User: What surface does this antibody Fv cover on its target, a putative quinol monooxygenase from Simiduia?
Target: MSATRINRFVAKAGQADALKLFLTELIPYITASPGCESCELLQQESQKTEFFIVEKWHDKAAHQASVAGFPKDKIQSAMALLAEAPQGNYYQRC
Starting Fv: VH: QVQLVQSGAEVKKPGSSVKVSCKASGYDDEINYDNWVRQAPGQGLEWMGEIYPDDGKTYYNEKFKAKATITADKSTSTAYMELSSLRSEDTAVYYCARRPAFTLPAPFYWGQGTTVTVSS VL: DIQMTQSPSSLSASVGDRVTITCRASQDVQVVLNWYQQKPGKAPKLLIYYADFLKSGVPSRFSGSGSGTDFTFTISSLQPEDIATYFCQQALYPPYTFGGGTKVEIK

Predicted structure:
């Protein structure tokens, strides 16, 4: 069953550009992952520290395999840029 | 909410083995990484190992590699830890703990603990 | 193995006091540092992960800070229910080692 994943990221003050760089580099990895149908990085127009990644997947398992395949050390080091824990959920098409 | 329920307390003789179970219940959409943590009487916490659900690969603290065998049964949502060749030094409370996503560095859910007592 | 040195090993403070606990890693663990609360006879409870992310449902009087090798855990206003032992844990490189704990008591 197809799945949409939406993840929200909020940078610490002064870290918006660094977070944007990291998330921009993450997009090719996600897009190339088996089962990825589309992936978009969005930045809030006025709150420049706020980002979303909207991902479409063949199923939840494809998304989960992509997450597990990403270098853990890069994920962990990126957490230093965030003001709060990333928030993500699965959504279904209405 | 995920709840972890461990098997009951065990009293064992030296040289025997014990297998502790940890059954998860409740809804969870994410892959879950089961950890085992030991606490000897009056002592601190020791990470023993973690099993990855994708391939069943287990990562052990070297201190426990010859002592513990960590397994999981995905169909029953149950993790297991077997301790072999028990000695009095293995007397401790053993916790299972579940890290609910690859990207999280810590278990969010903990079992109640299983006391294993090894006495001659 | 990365050694985690926690200090103090115990402390006593009054209700309402600010309590500070430190944790030092023997090598750089970036921000991959967790804080747990453990009450006698109970399992540990995660309070803080990634050095400063407060777990949902944990009171806001708890906070964490630091990166690299030096980390701080703070209770801004100690409450009677905060009597417990607190542990740090690095989770960057296995084995994921815990600090020795800090026993917090009320005067």
């Amino acid at each position: 069953m197809s799945a949409t994943r939406i993840n929200r990221f909020v940078a610490k003050a002064g870290q918006a550009d660094a977070l944007k760089l990291f998330l921009t580099e993450l997009i090719p990895y996600i897009t190339a992952s088996p089962g990825c149908e589309s992936c978009e990085l969005l930045q809030q127009e006025s709150q420049k520290t706020e980002f979303f990644i909207v991902e479409k997947w063949h199923d939840k398992a494809a998304h989960q395999a992509s997450v597990a395949g990403f270098p853990k050390d890069k994920i962990q080091s990126a957490m230093a840029l965030l003001a709060e824990a990333p928030q993500g959920n699965y959504y279904q098409r209405c | 909410q995920v709840q972890l329920v461990q098997s009951g307390a065990e009293v064992k003789k030296p040289g025997s083995s014990v297998k502790v179970s940890c059954k998860a219940s409740g809804y969870d959409d994410e892959i879950n990484y089961d950890n085992w943590v030991r606490q000897a009487p009056g002592q601190g916490l020791e990470w023993m190992g973690e099993i990855y659900p994708d391939d069943g690969k287990t990562y052990y603290n070297e201190k426990f590699k010859a002592k513990a065998t960590i397994t999981a049964d995905k169909s029953t949502s149950t993790a297991y830890m077997e301790l072999s060749s028990l000695r009095s030094e293995d007397t401790a409370v053993y916790y299972c703990a579940r890290r609910p996503a690859f990207t999280l560095p810590a278990p969010f859910y903990w079992g109640q603990g299983t006391t294993v007592t090894v006495s001659s | 193995d990365i050694q985690m040195t926690q200090s103090p090993s115990s402390l006593s403070a009054s209700v309402g006091d600010r309590v500070t606990i430190t944790c030092r890693a023997s090598q750089d663990v970036q921000v991959v540092l967790n804080w747990y609360q453990q009450k006698p006879g109970k399992a540990p409870k995660l309070l803080i992960y990634y050095a400063d992310f407060l777990k949902s449902g944990v009171p806001s009087r708890f906070s964490g800070s630091g990166s690299g090798t030096d980390f701080t855990f703070t209770i801004s206003s100690l409450q009677p229910e905060d009597i417990a032992t607190y542990f740090c844990q690095q989770a960057l490189y296995p084995p994921y080692t815990f600090g020795g704990g800090t026993k917090v008591e009320i005067k």

Advisor: It covers a largely helical stretch from K60 to A85, plus R5 and K12, mixing positive charges with hydrophobic patches. All structures and binding effects here are computed, not measured. Binder residues carry HC or LC for heavy or light chain, numbered sequentially along each; unprefixed residues are the target's. Each step is compared with the parent, the best design so far.

User: What does HC I31V + HC R99E do to complex formation?

Advisor: Complex formation is predicted to be favoured. HC R99 in CDR-H3 puts a positive charge beside K72, whereas glutamate forms a salt bridge. The pose shifts, HC E50 also pairs with K72, and the smaller HC V31 in CDR-H1 reaches V67 and A68 besides Q64, although HC F102 leaves A68 and HC T103 leaves I75. Relieved repulsion plausibly helps, but neither replacement is isolated. Both enter the parent.

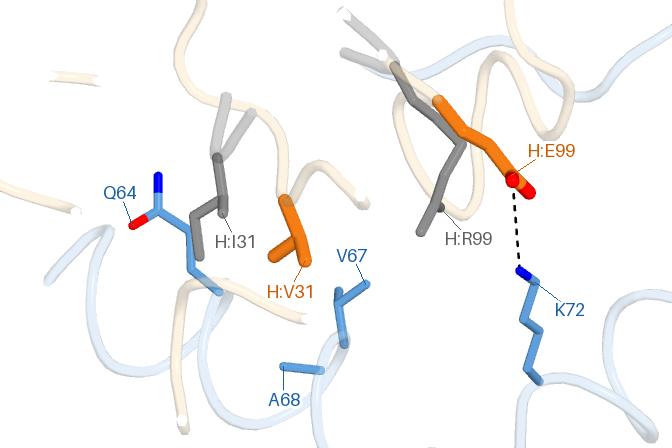
HC I31V + HC R99E beside Q64, V67, A68 and K72, with old side chains gray, new ones orange and target residues blue. In every panel, a dashed line is a polar contact in that particular model; the discussion ignores those that don't recur across predictions.

User: Does HC D29E + HC Y33M push affinity up or down?

Advisor: Sharply down, in the prediction, with no reliable pose. In CDR-H1, HC D29 pairs with K60, makes a backbone hydrogen bond to Q64 and rests against Y90, while HC Y33 grazes V67 and K72. Glutamate keeps the charge but may be too long. The parent stays.

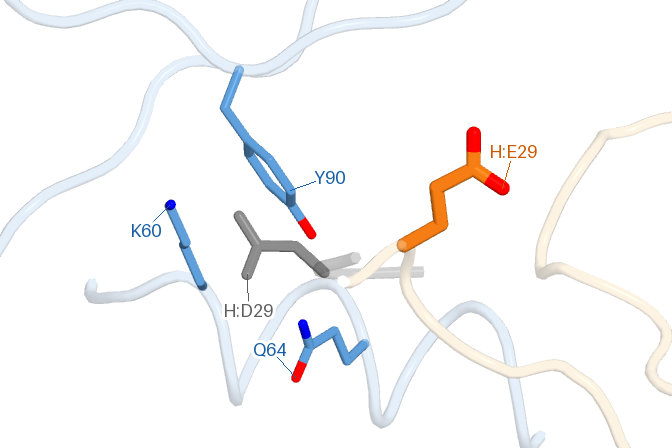
HC D29E overlaid on the parent's pose, near K60, Q64 and Y90.

User: Would HC T103W + LC Y50F make the binder better?

Advisor: Probably not; predicted binding is far worse, and the placement is uncertain. HC T103 only skims R5, P86 and G88, while LC Y50 in CDR-L2 lies against Q76 and M79. Phenylalanine keeps that ring, so the bulky tryptophan seems the likelier problem. Neither is kept.

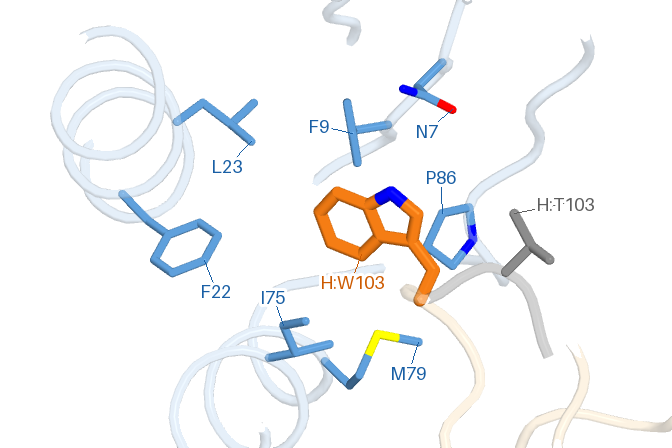
HC T103W with N7, F9, F22, L23, I75, M79 and P86.

User: How does HC Y33L + HC P105D + LC Y49H affect recognition?

Advisor: Predicted recognition suffers badly, leaving no trustworthy pose. In the parent, HC Y33 makes marginal contact, HC P105 nothing steady, and framework residue LC Y49 leans on A85. Lost packing or a changed CDR-H3 shape could be responsible. The parent stands.

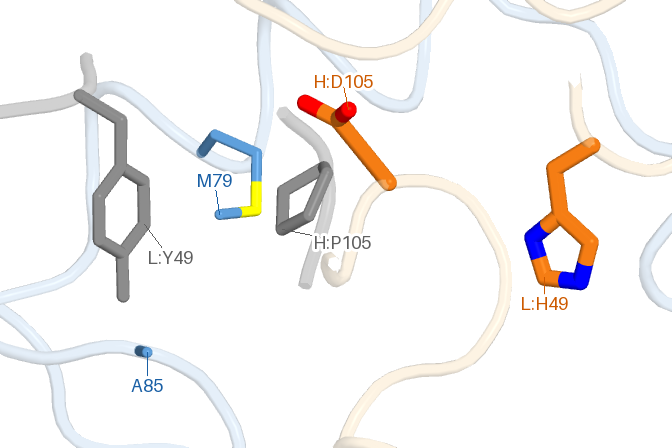
HC P105D + LC Y49H with M79 and A85.

User: Would I regret ordering HC D54Y + HC L104G + LC L92R?

Advisor: No, predicted binding improves. In CDR-L3, LC L92 rests against Q76, whereas arginine hydrogen-bonds to it, perhaps suiting that polar residue better. HC 54 in CDR-H2 only brushes the target before and after, and HC 104 has no lasting contact, so contacts say little about their roles. All three are carried forward.

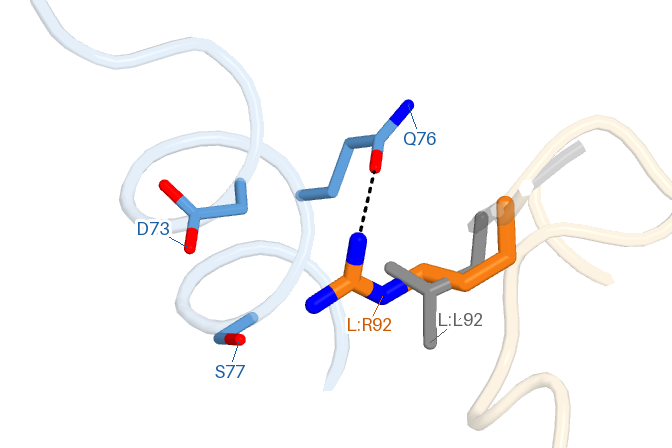
LC L92R with D73, Q76 and S77.

User: What would you expect from HC D29Y + HC V31N + LC V31S?

Advisor: Expect much weaker binding, with no dependable pose. Tyrosine removes the charge facing K60. Polar side chains also replace HC V31, against Q64, V67 and A68, and LC V31 in CDR-L1, against M79 and A80; both probably suit those mostly hydrophobic patches poorly. None is kept.

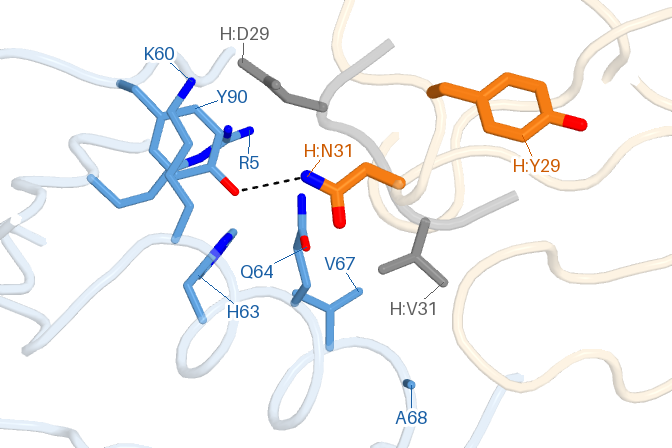
HC V31N + HC D29Y with R5, K60, H63, Q64, V67, A68 and Y90.

User: Predict complex formation with LC F53L + LC R92P + LC Y96F.

Advisor: It is predicted to be strongly disfavoured. Leucine at LC 53 keeps E84 but loses A85, proline cannot donate the hydrogen bond to Q76, and LC 96 loses its faint touch on K72 along with its hydroxyl. LC D52 gains a salt bridge to K12, apparently too little compensation. The parent stays.

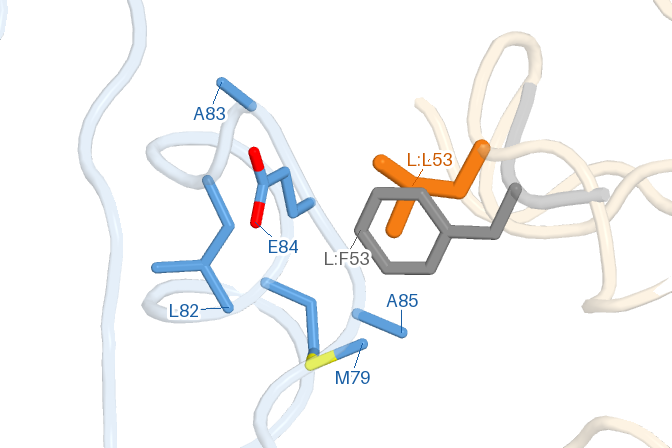
LC F53L with M79, L82, A83, E84 and A85.

User: Which way does HC E30D + HC E99F + LC V32A move affinity?

Advisor: Far down, as modelled. The shorter acid at HC 30 loses the salt bridge to R5, phenylalanine loses the one to K72, and alanine no longer reaches Q76. HC D29 also releases K60 and Q64. Lost charge pairing probably contributes, and all three are dropped.

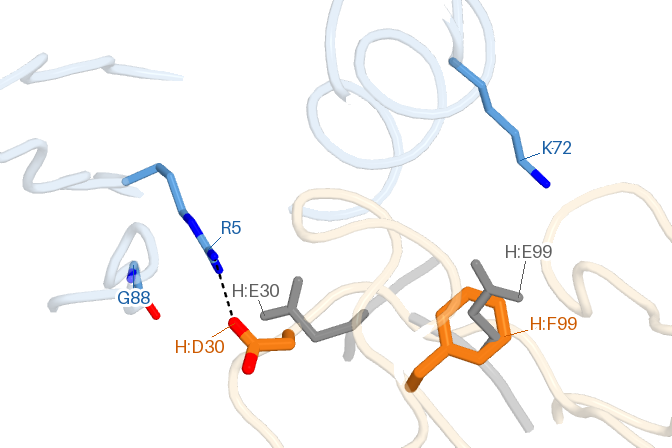
HC E30D + HC E99F with R5, K72 and G88.

User: Is HC D29V + LC Y50E an improvement?

Advisor: Probably not; computed binding is far worse, and no pose is convincing. Valine cannot pair with K60 as aspartate does, and glutamate puts a charge where a ring covers Q76 and M79. Either could hurt, and neither is kept.

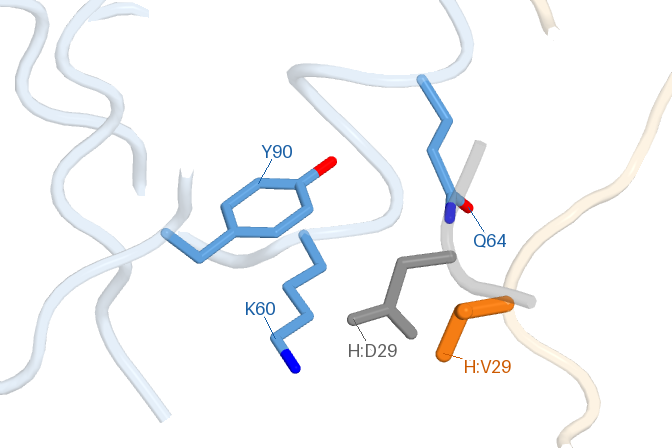
HC D29V overlaid on the parent's pose, near K60, Q64 and Y90.

User: What happens to recognition with HC Y33G + LC Y50D?

Advisor: It is predicted to suffer greatly, with the binding geometry unresolved. In this parent HC Y33 lies against K72, and LC Y50 against Q76 and M79. Removing both rings presumably strips away useful packing. The parent stands.

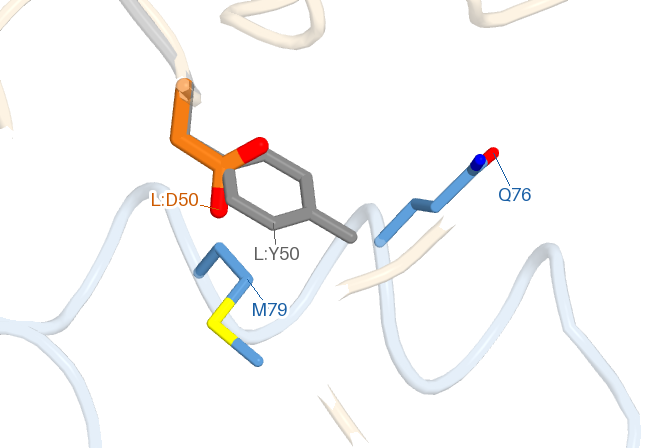
LC Y50D overlaid on the parent's pose, near Q76 and M79.

User: Is HC D29L + HC F102Y an order I'd regret?

Advisor: Probably; predicted binding gets much worse, without a credible pose. Leucine gives up the charge that pairs with K60, and tyrosine adds a hydroxyl to the CDR-H3 ring touching hydrophobic I75. Either mismatch might matter, and both are dropped.

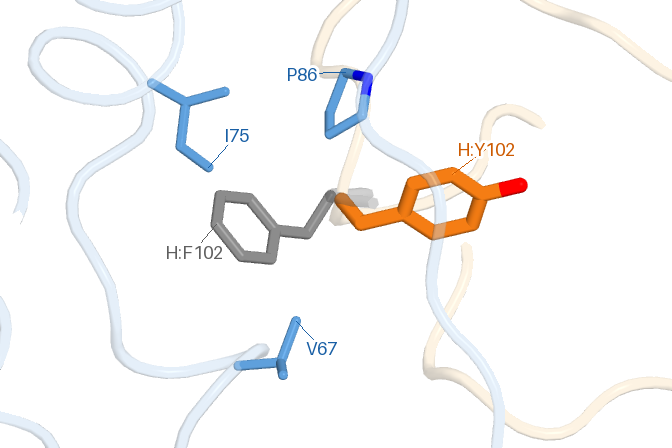
HC F102Y with V67, I75 and P86.

User: What should I expect from HC E30Q + HC Y52F?

Advisor: Expect weaker binding. Glutamine trades the R5 salt bridge for a hydrogen bond to the G88 backbone. HC F52 still rests on A68 but lacks the hydroxyl that bonds to its backbone. HC D29 shifts from K60 and Q64 to hydrogen bonds with R5 and Y90. The exchanges seem unfavourable overall, and the parent stays.

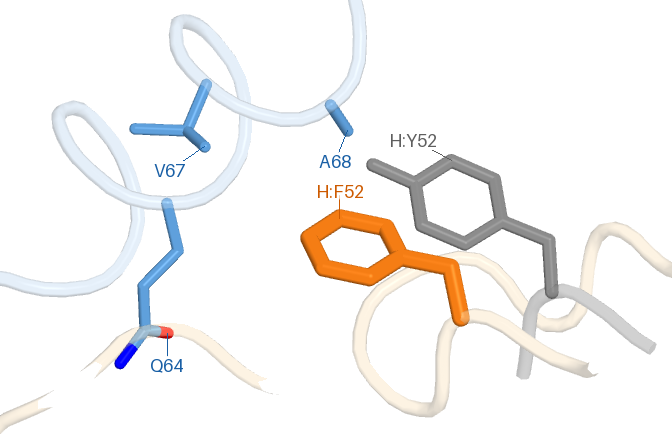
HC Y52F with Q64, V67 and A68.

User: How does complex formation respond to HC P105F + LC Y50F?

Advisor: It is predicted to be strongly favoured. HC P105 has no steady partner, but phenylalanine settles against K72, plausibly along its hydrocarbon stem. LC F50 retains Q76 and M79, suggesting the hydroxyl is dispensable, while LC R92 loses its hydrogen bond to Q76. The new ring is a tempting explanation, though neither replacement is tried alone. Both join the parent.

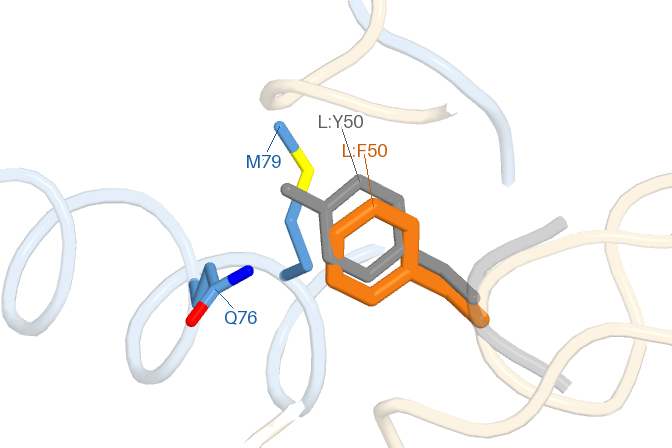
LC Y50F with Q76 and M79.

User: Does LC F50P + LC Y96S raise or lower affinity?

Advisor: It lowers predicted affinity. Proline loses Q76 and only grazes M79, and serine appears too short for the hydrogen bond that LC Y96 makes to K72 in this parent. HC F105 gains I75 and LC F53 gains A83, but the parent stays ahead.

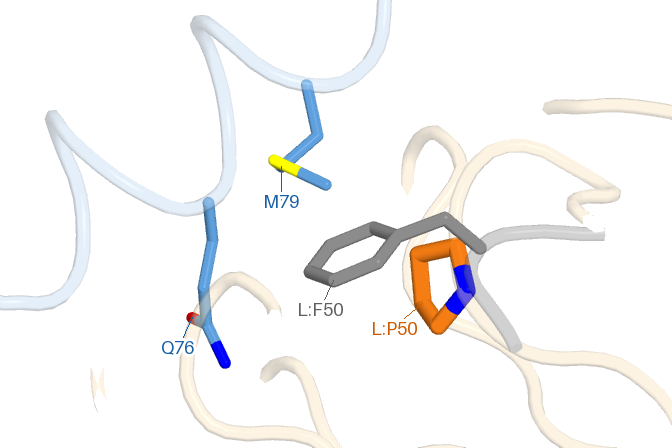
LC F50P with Q76 and M79.

User: Would HC V31D + HC T103N help?

Advisor: Probably not; modelled binding is far worse. Valine fits against Q64, V67 and A68, while aspartate merely skims the latter two. HC 103 brushes M79 either way, so charge beside a hydrophobic patch is the likelier cause, despite LC D52 gaining a salt bridge to K12. Neither is kept.

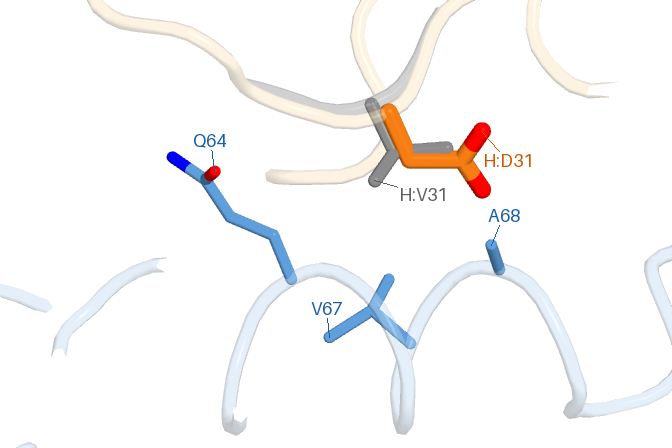
HC V31D with Q64, V67 and A68.

User: And what do you expect of LC V31M + LC F50G?

Advisor: Expect much weaker binding. The longer methionine loses valine's contact with A80, and glycine has no side chain to cover Q76 and M79. HC D29 and HC E30 also lose their salt bridges as HC Y27 picks up N89, suggesting the disturbance spreads across the interface. The parent stays.

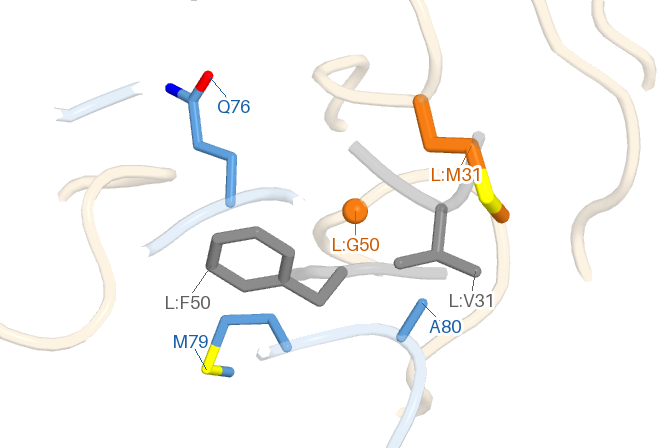
LC V31M + LC F50G with Q76, M79 and A80.

User: Which design is best overall?

Advisor: The one carrying HC I31V + HC D54Y + HC R99E + HC L104G + HC P105F + LC Y50F + LC L92R. It is predicted to bind far better than the start, with a confidently modelled interface.
Final Fv: VH: QVQLVQSGAEVKKPGSSVKVSCKASGYDDEVNYDNWVRQAPGQGLEWMGEIYPYDGKTYYNEKFKAKATITADKSTSTAYMELSSLRSEDTAVYYCAREPAFTGFAPFYWGQGTTVTVSS VL: DIQMTQSPSSLSASVGDRVTITCRASQDVQVVLNWYQQKPGKAPKLLIYFADFLKSGVPSRFSGSGSGTDFTFTISSLQPEDIATYFCQQARYPPYTFGGGTKVEIK

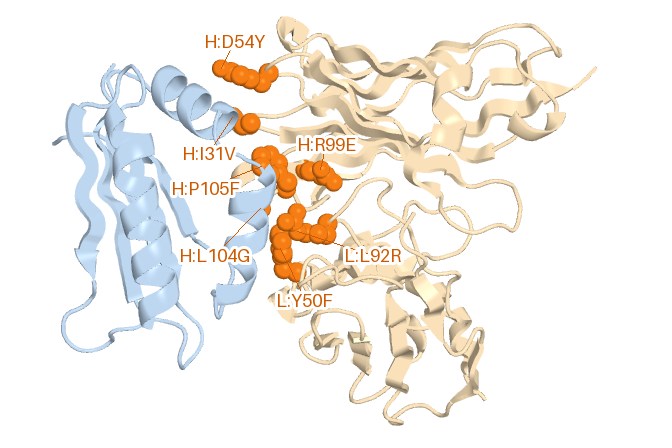
The final complex, with the target pale blue, the binder pale orange and side chains that differ from the start as orange spheres.

User: What does this target want from a binder?

Advisor: The predictions favour surrounding K72 with acids, HC E50 and HC E99, and rings, HC Y33, HC F105 and the hydrogen-bonding LC Y96. They favour aspartate at HC 29 for K60 and glutamate at HC 30 for R5. Compact hydrophobic side chains suit HC 31, against V67 and A68, and LC 31, against A80. Aromatics suit HC 52 at A68, LC 50 over Q76 and M79, and LC 53 by A85.

Because the replacements come in groups, these individual preferences are inferences. The predictions argue against a positive charge beside K72, resizing or neutralising the CDR-H1 acids, polar residues at HC 31, and losing the ring at LC 50.